Binding the ESAT-6-like protein from Gordonia araii posed a problem of mixed chemistry. The site was largely helical, with tryptophans and aliphatic side chains lying among acidic and basic ones, so a partner had to cover greasy surface while accommodating the charges beside it.

The target sequence: MAIVNDGAMTVDPTVLLAHAKEVRSRADQGREELASHRRNIEDAAASWGPSSRRAMSERVAEWASDTRTIVANLENYADMICDAGHRYAAQEEQNTGRMNSASSSVGRDRLNLA

The starting design, a 73-residue minibinder: MKNPYKLLLKPAFYFAKFIITSPILINNGENKEKYVKKTIKKVKDELKEMEKKMDSKDKKEMKKVIKEFEKLI

Backbone model:
């Protein structure tokens, strides 16, 4: 999440890192929930006709494959967010140092605290 | 009294919800509403294609599951 201030964009890196963790948690949950539903379906399969069993097995296998793709995309997205969070943290340290240097030459610290 | 094909209702709903709420939509950039509608249609069409392949005796109950899925969306 980005916070706009003084006409410049400032980003809170801890918010980005927390978001990445939430994204990974969602990927884990999706994987676990589908696996649980798949087990329930397979346990009930004996009561189904043979063509119905095959159709359902194929459908669930395709959903499992799609879930793997989505999970991989979520994990890549989380990696990108983590990388961005680290870059913004480094930028924030550099910007703070520059502001402190400029402020010491003018004496405006009370009015420019952000 | 149980419809064993109702066991597909929860996974279909959670699978659609998982796609829709995943941050993949953040990368679309253009139209979240269109992507959501496309995803819902995709899952519904997959259920209908599955129903076509089922034994005739099971199709009637699967159609009920598809109808209930549409109500959840």
């Amino acid at each position: 999440m980005a916070i706009v201030n003084d006409g410049a964009m400032t980003v809170d890196p801890t918010v980005l890192l927390a978001h990445a963790k939430e994204v990974r948690s969602r990927a884990d949950q999706g994987r676990e929930e589908l696996a649980s539903h798949r087990r329930n379906i397979e346990d009930a399969a004996a009561s189904w006709g043979p063509s119905s069993r095959r159709a359902m097995s194929e459908r669930v296998a395709e959903w499992a494959s799609d879930t793997r793709t989505i999970v991989a995309n979520l994990e890549n997205y989380a990696d990108m967010i983590c990388d961005a969070g680290h870059r913004y943290a480094a930028q924030e340290e550099q910007n703070t140092g520059r502001m402190n240097s400029a402020s010491s030459s003018v004496g405006r610290d009370r009015l420019n605290l952000a | 009294m149980k419809n064993p094909y109702k066991l597909l209702l929860k996974p279909a709903f959670y699978f659609a919800k998982f796609i829709i709420t995943s941050p993949i939509l953040i990368n679309n950039g253009e139209n979240k509403e269109k992507y959501v509608k496309k995803t819902i249609k995709k899952v519904k069409d997959e259920l209908k294609e599955m129903e076509k392949k089922m034994d005739s005796k099971d199709k009637k109950e699967m159609k009920k599951v598809i109808k209930e899925f549409e109500k959840l969306i």

All structures and binding effects here were computed, and would need experiments to confirm them. Each variant was built on the current lead, meaning the best design up to that point, and compared with it. Edits always refer to the binder.

## Variant 1: L8Q and E46R

Think of L8Q with E46R as a large downgrade to predicted binding. In the starting design, L8 on the first helix lay against the target's M56. E46, on the second, rested against target R59, formed a salt bridge with it and hydrogen-bonded to W63, despite the like charge of D66 nearby. The variant could not be placed reliably on the target, and the paired edits left the cause unresolved.

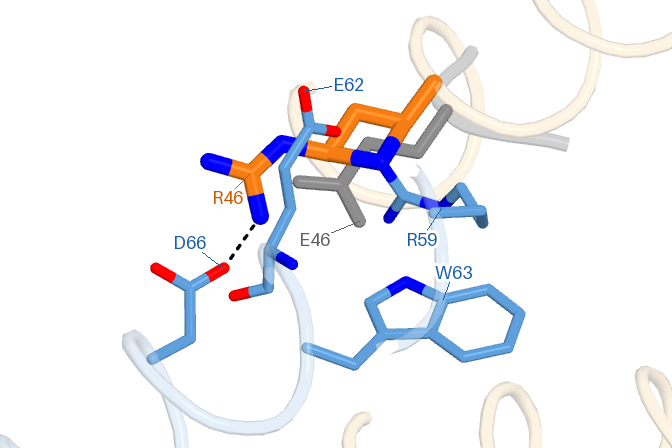
E46R near target R59, E62, W63 and D66, with the old side chain in gray, the new one in orange and target residues in blue. Only one of the repeated predictions is pictured each time, with dashes for its possible hydrogen bonds; the text follows the consensus of the predictions, so the two can differ.

## Variant 2: M50E

With M50E applied, predicted binding was reduced. The methionine on the second helix had packed against target A55, M56 and R59, whereas glutamate touched and hydrogen-bonded to S52. The binder shifted, gaining some hydrogen bonds but losing those from E46 to target W63 and the salt bridge from K42 to target D66. A charged group was probably a poor substitute for flexible, nonpolar packing.

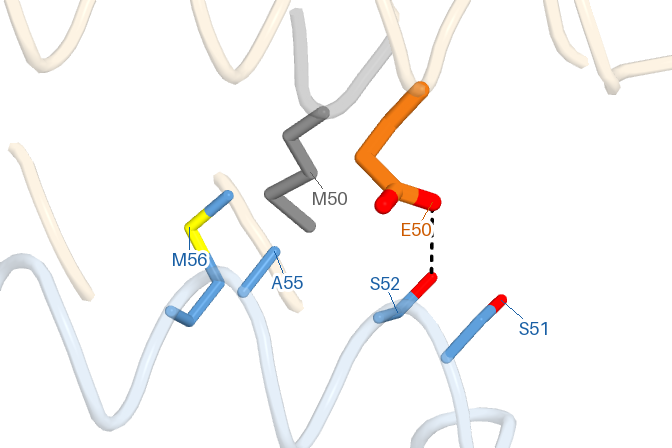
M50E with target S51, S52, A55 and M56, the old binder overlaid on the new pose.

## Variant 3: E46K

The binder carrying E46K underperformed the current lead in predicted binding. Lysine found a salt bridge with target E62, but it put a positive charge beside R59 and gave up the hydrogen bond to W63. The new ion pair apparently did not replace what glutamate had supplied.

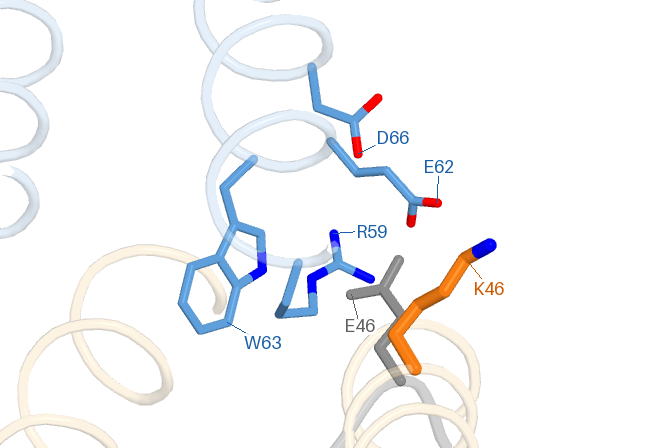
E46K with target R59, E62, W63 and D66.

## Variant 4: Y14Q and K53F

Relative to the current lead, Y14Q with K53F was predicted to disfavor complex formation. On the first helix, Q14 hydrogen-bonded to target H37 where tyrosine had packed against it. On the second, F53 gave up lysine's salt bridge to target E58 and found no lasting partner. The pose also moved, taking binder L47 off target W63. Either edit could have been responsible.

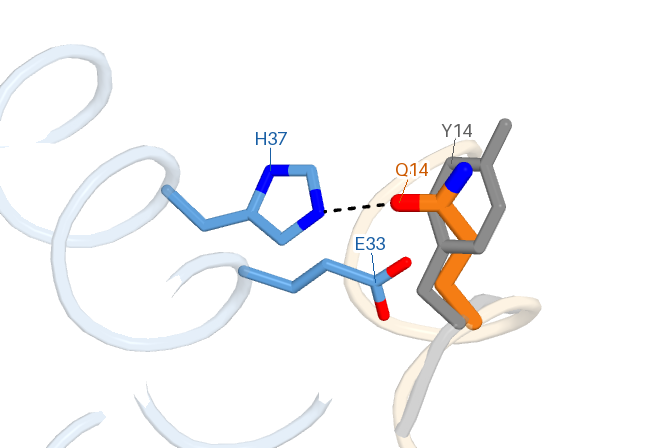
Y14Q with target E33 and H37.

## Variant 5: E46R

Think of E46R alone as a major downgrade to modelled binding. Arginine formed salt bridges with target E62 and D66, yet lost glutamate's salt bridge to R59 and hydrogen bond to W63. Farther away, binder D55 lost hydrogen bonds to target S51 and S52. Attractive new charge pairs were evidently not enough, and this edit by itself could have accounted for the drop in variant 1.

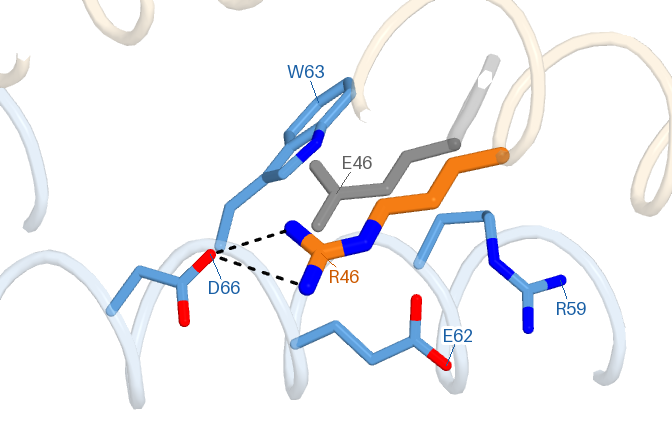
E46R with target R59, E62, W63 and D66.

## Variant 6: L7K and E46Y

With L7K and E46Y applied, predicted binding fell sharply. L7, on the first helix, had only grazed target N40, I41 and A44, while tyrosine at 46 removed the charge that paired with target R59. No dependable pose emerged. The earlier results made position 46 the natural suspect, though L7K was not tested separately.

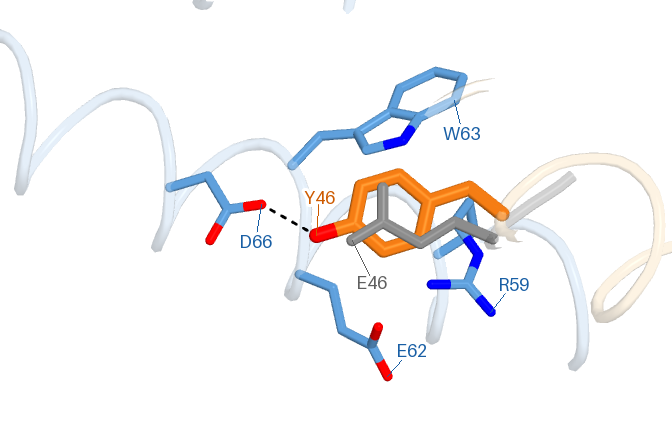
E46Y with target R59, E62, W63 and D66.

## Variant 7: A12P

The binder carrying A12P roughly matched the current lead in predicted binding. Proline sat against target W63 as alanine had. Binder F15 gained contact with target T67, while K42 lost its salt bridge to target D66. Proline often strains a helix, but here the rearrangements seemed to balance out, and the lead kept its alanine.

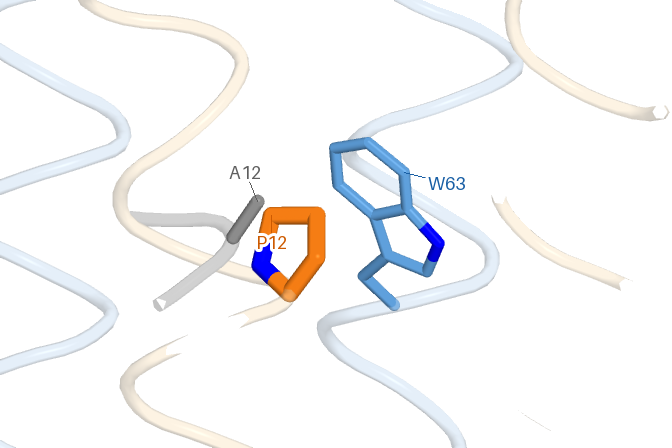
A12P beside target W63.

## Variant 8: P11A and F18A

Relative to the current lead, P11A with F18A left predicted complex formation about the same. Both were on the first helix. P11 had packed against target H37, which alanine only brushed, along with I41 and W63. F18 had covered target R26, G30, I70, V71 and L74, and alanine kept no stable hold there. Binder L8 gained contact with target W63, but the contacts did not explain why losing the ring cost so little.

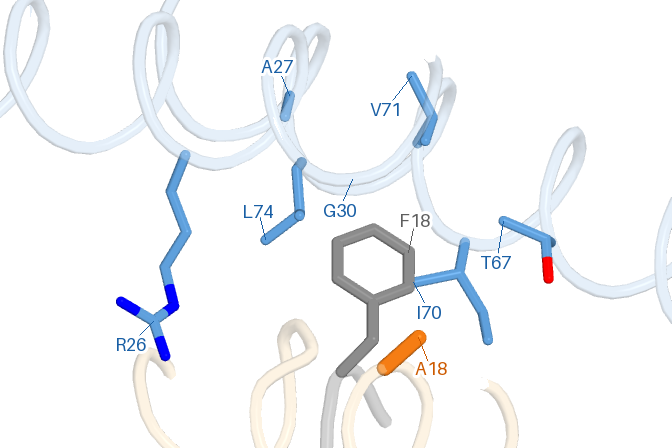
F18A with target R26, A27, G30, T67, I70, V71 and L74.

## Variant 9: E46L

Think of E46L as a severe downgrade to expected binding. Leucine is near glutamate in size but can form neither the salt bridge to target R59 nor the hydrogen bond to W63, and the variant had no trustworthy pose. Since a neutral side chain also fared badly, the common problem at this position was probably the missing carboxylate.

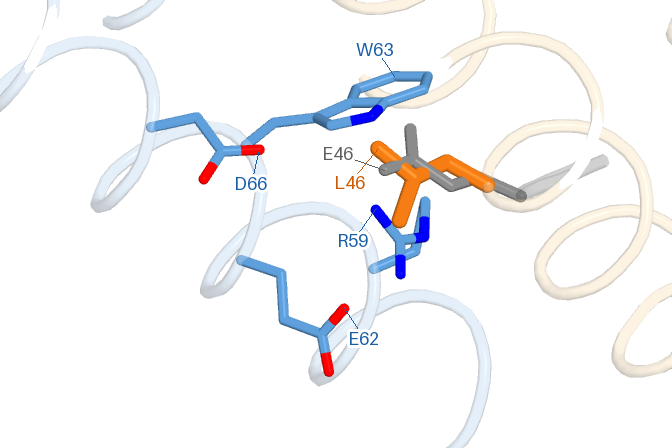
E46L with target R59, E62, W63 and D66, the variant overlaid on the earlier design's pose.

## Variant 10: S22T

With S22T applied, predicted binding was maintained. Serine, late in the first helix, had only skimmed target R26, I70 and L74. Threonine's extra methyl group suited the nonpolar I70 and L74, and it packed against them, but binder I24 lost touch with target N73. With no clear net gain, serine stayed.

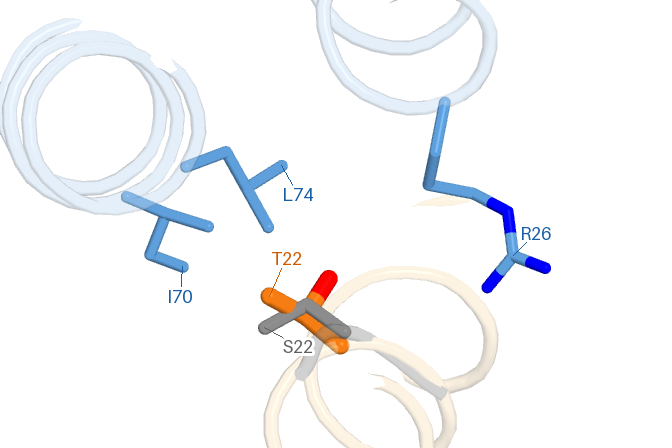
S22T with target R26, I70 and L74.

## Variant 11: P4S and P11F

The binder carrying P4S and P11F far outperformed the current lead in predicted binding. Near the start of the first helix, S4 kept proline's contact with target W48, added a hydrogen bond to it and reached A44. Where P11 had packed only against target H37, F11 nestled among L34, H37, R38, I41, V60 and W63.

The ring plausibly filled a largely nonpolar pocket between the target's helices, and replacing prolines may also have steadied the binder's helix. Neither edit was tested alone, so the credit belonged to the pair. Both were carried forward in the new lead.

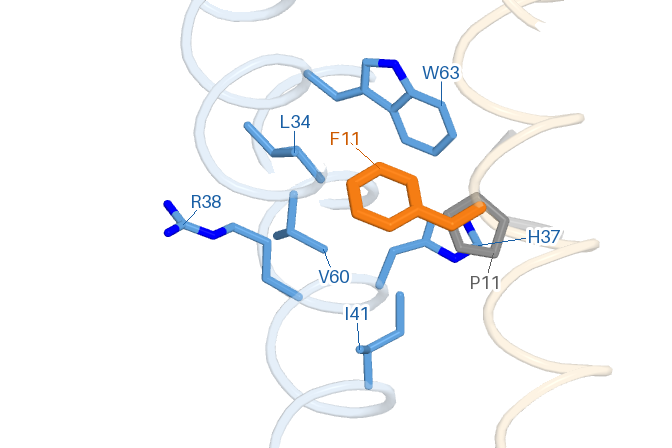
P11F among target L34, H37, R38, I41, V60 and W63.

## Variant 12: I24L

Relative to the current lead, I24L was predicted to favor complex formation. Isoleucine had rested against target N73, L74 and Y77, yet leucine made no persistent target contact. Its neighbors adjusted: binder S22 met target L74, L25 met V23, and F18 traded L74 for R26. The benefit may have come indirectly, from how this end of the first helix settled, though the contacts gave no clear explanation. L24 joined S4 and F11 in the lead.

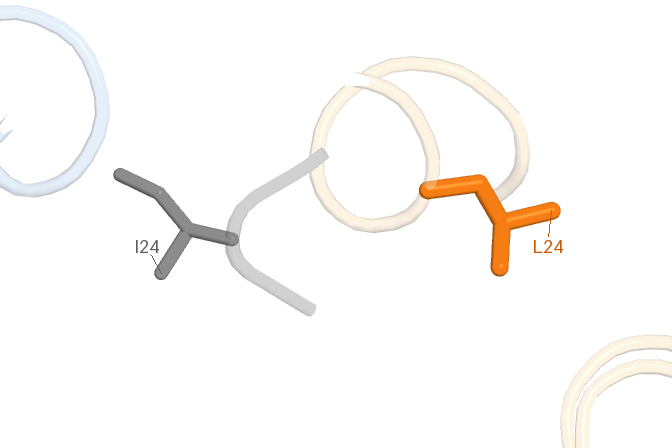
I24L with the old binder overlaid on the new pose and no target residue near enough to draw.

## Variant 13: D55N

Think of D55N as a neutral edit for predicted binding. In the loop after the second helix, aspartate had lain against target G49 and S51 and hydrogen-bonded to both S51 and S52. Asparagine kept only the backbone hydrogen bond to S52, while binder K53 gained contact with target A55. The side-chain network seemed less essential than it looked, but the edit was not kept.

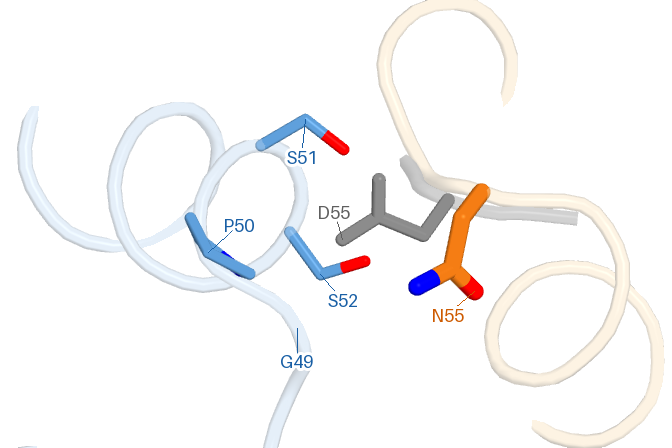
D55N with target G49, P50, S51 and S52.

## Variant 14: L25K

With L25K applied, modelled binding held about level. Leucine, toward the end of the first helix, had packed against target H19, V23 and R26, whereas lysine had no consistent partner. Binder F18 regained target L74 and L24 reached Y77, which may have offset the loss. The lead was unchanged.

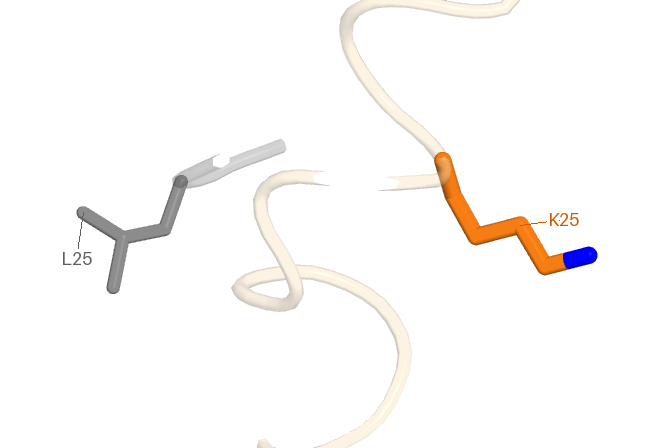
L25K with the old binder overlaid on the new pose and no target residue near enough to draw.

## Variant 15: D55E

The binder carrying D55E was predicted to bind about as well as the current lead. The longer glutamate still touched target G49 and S51 and hydrogen-bonded to the backbone of S51, but lost aspartate's other side-chain hydrogen bonds. As with asparagine, the binder's backbone bond to target S52 survived, perhaps explaining the tolerance. Aspartate stayed.

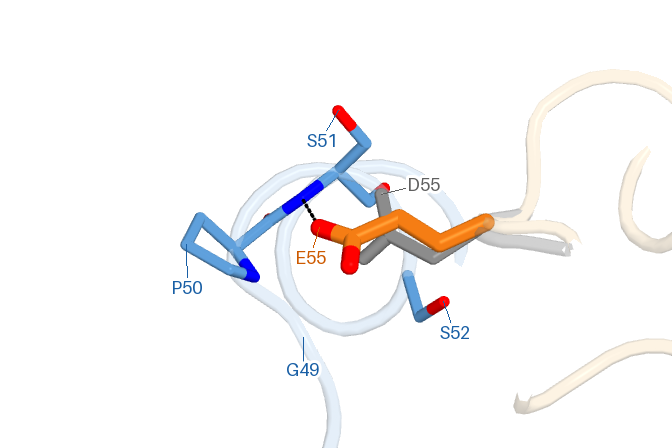
D55E with target G49, P50, S51 and S52.

## Variant 16: Y14F and F15R

Relative to the current lead, Y14F with F15R left predicted complex formation essentially unaffected. Without tyrosine's hydroxyl, F14 extended its packing from target H37 to G30, E33, L34 and T67. R15 still lay against target W63 and replaced phenylalanine's packing on D66 with a salt bridge. Binder I19, however, lost target I70, among other shifts. The gains and losses may have cancelled, and neither edit was adopted.

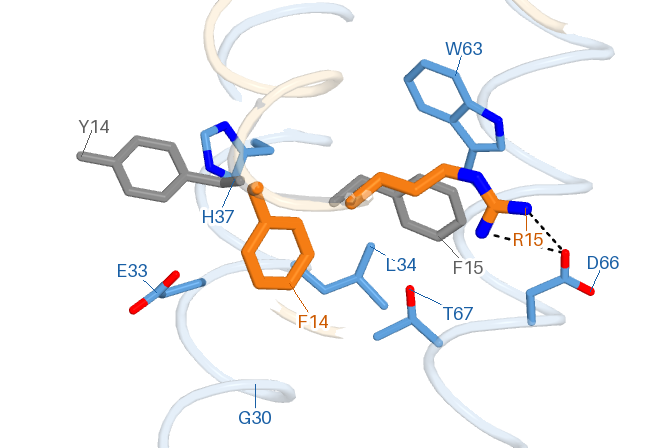
Y14F and F15R with target G30, E33, L34, H37, W63, D66 and T67.

## Variant 17: L8F and P23A

Think of L8F with P23A as making no real difference to expected binding. In the current lead, L8 only grazed target I41 and W48, while phenylalanine packed against these as well as M56 and W63. Alanine at 23 lost proline's faint contact with target I70, and binder L7 left target N40. The added aromatic packing brought no net gain in this pairing, so the lead stood.

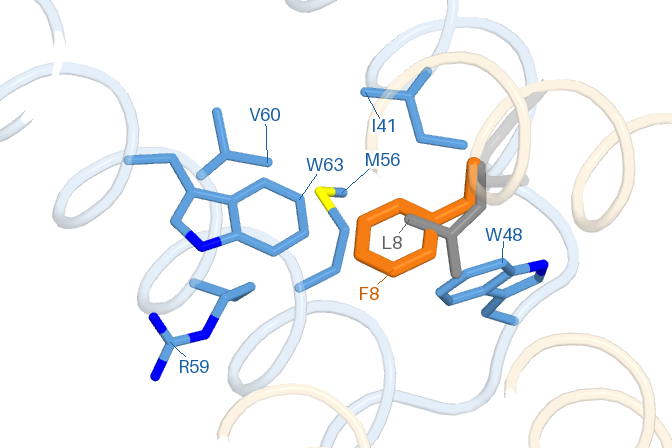
L8F with target I41, W48, M56, R59, V60 and W63.

## What the predictions favored

The best design overall was variant 12, which carried P4S, P11F and I24L. It had a confidently modelled interface and was predicted to bind far better than the starting design.

Its sequence: MKNSYKLLLKFAFYFAKFIITSPLLINNGENKEKYVKKTIKKVKDELKEMEKKMDSKDKKEMKKVIKEFEKLI

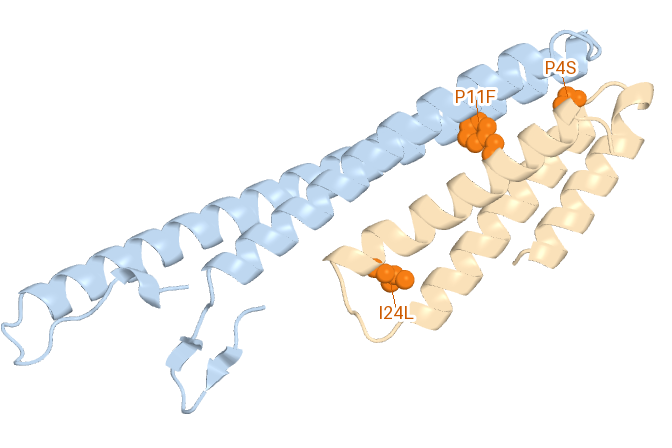
The final complex, with the target in pale blue, the binder in pale orange and side chains that differ from the start as orange spheres.

On the binder's first helix, the predictions favored an aromatic side chain at 11, reaching the target pocket lined by L34, I41, V60 and W63, together with a small hydrogen-bonding residue at 4 beside target W48. Leucine was preferred to isoleucine at 24, probably for indirect reasons. Positions 12, 22, 25 and 55 tolerated the substitutions tried, and even F18 could be trimmed when paired with P11A.

On the second helix, they favored glutamate at 46, pairing with target R59 and hydrogen-bonding to W63, and nonpolar methionine at 50, against target A55, M56 and R59. The changes to avoid were an acid at 50, the combination of Y14Q and K53F, and above all the loss of the carboxylate at 46, where every variant that replaced it was predicted to bind worse.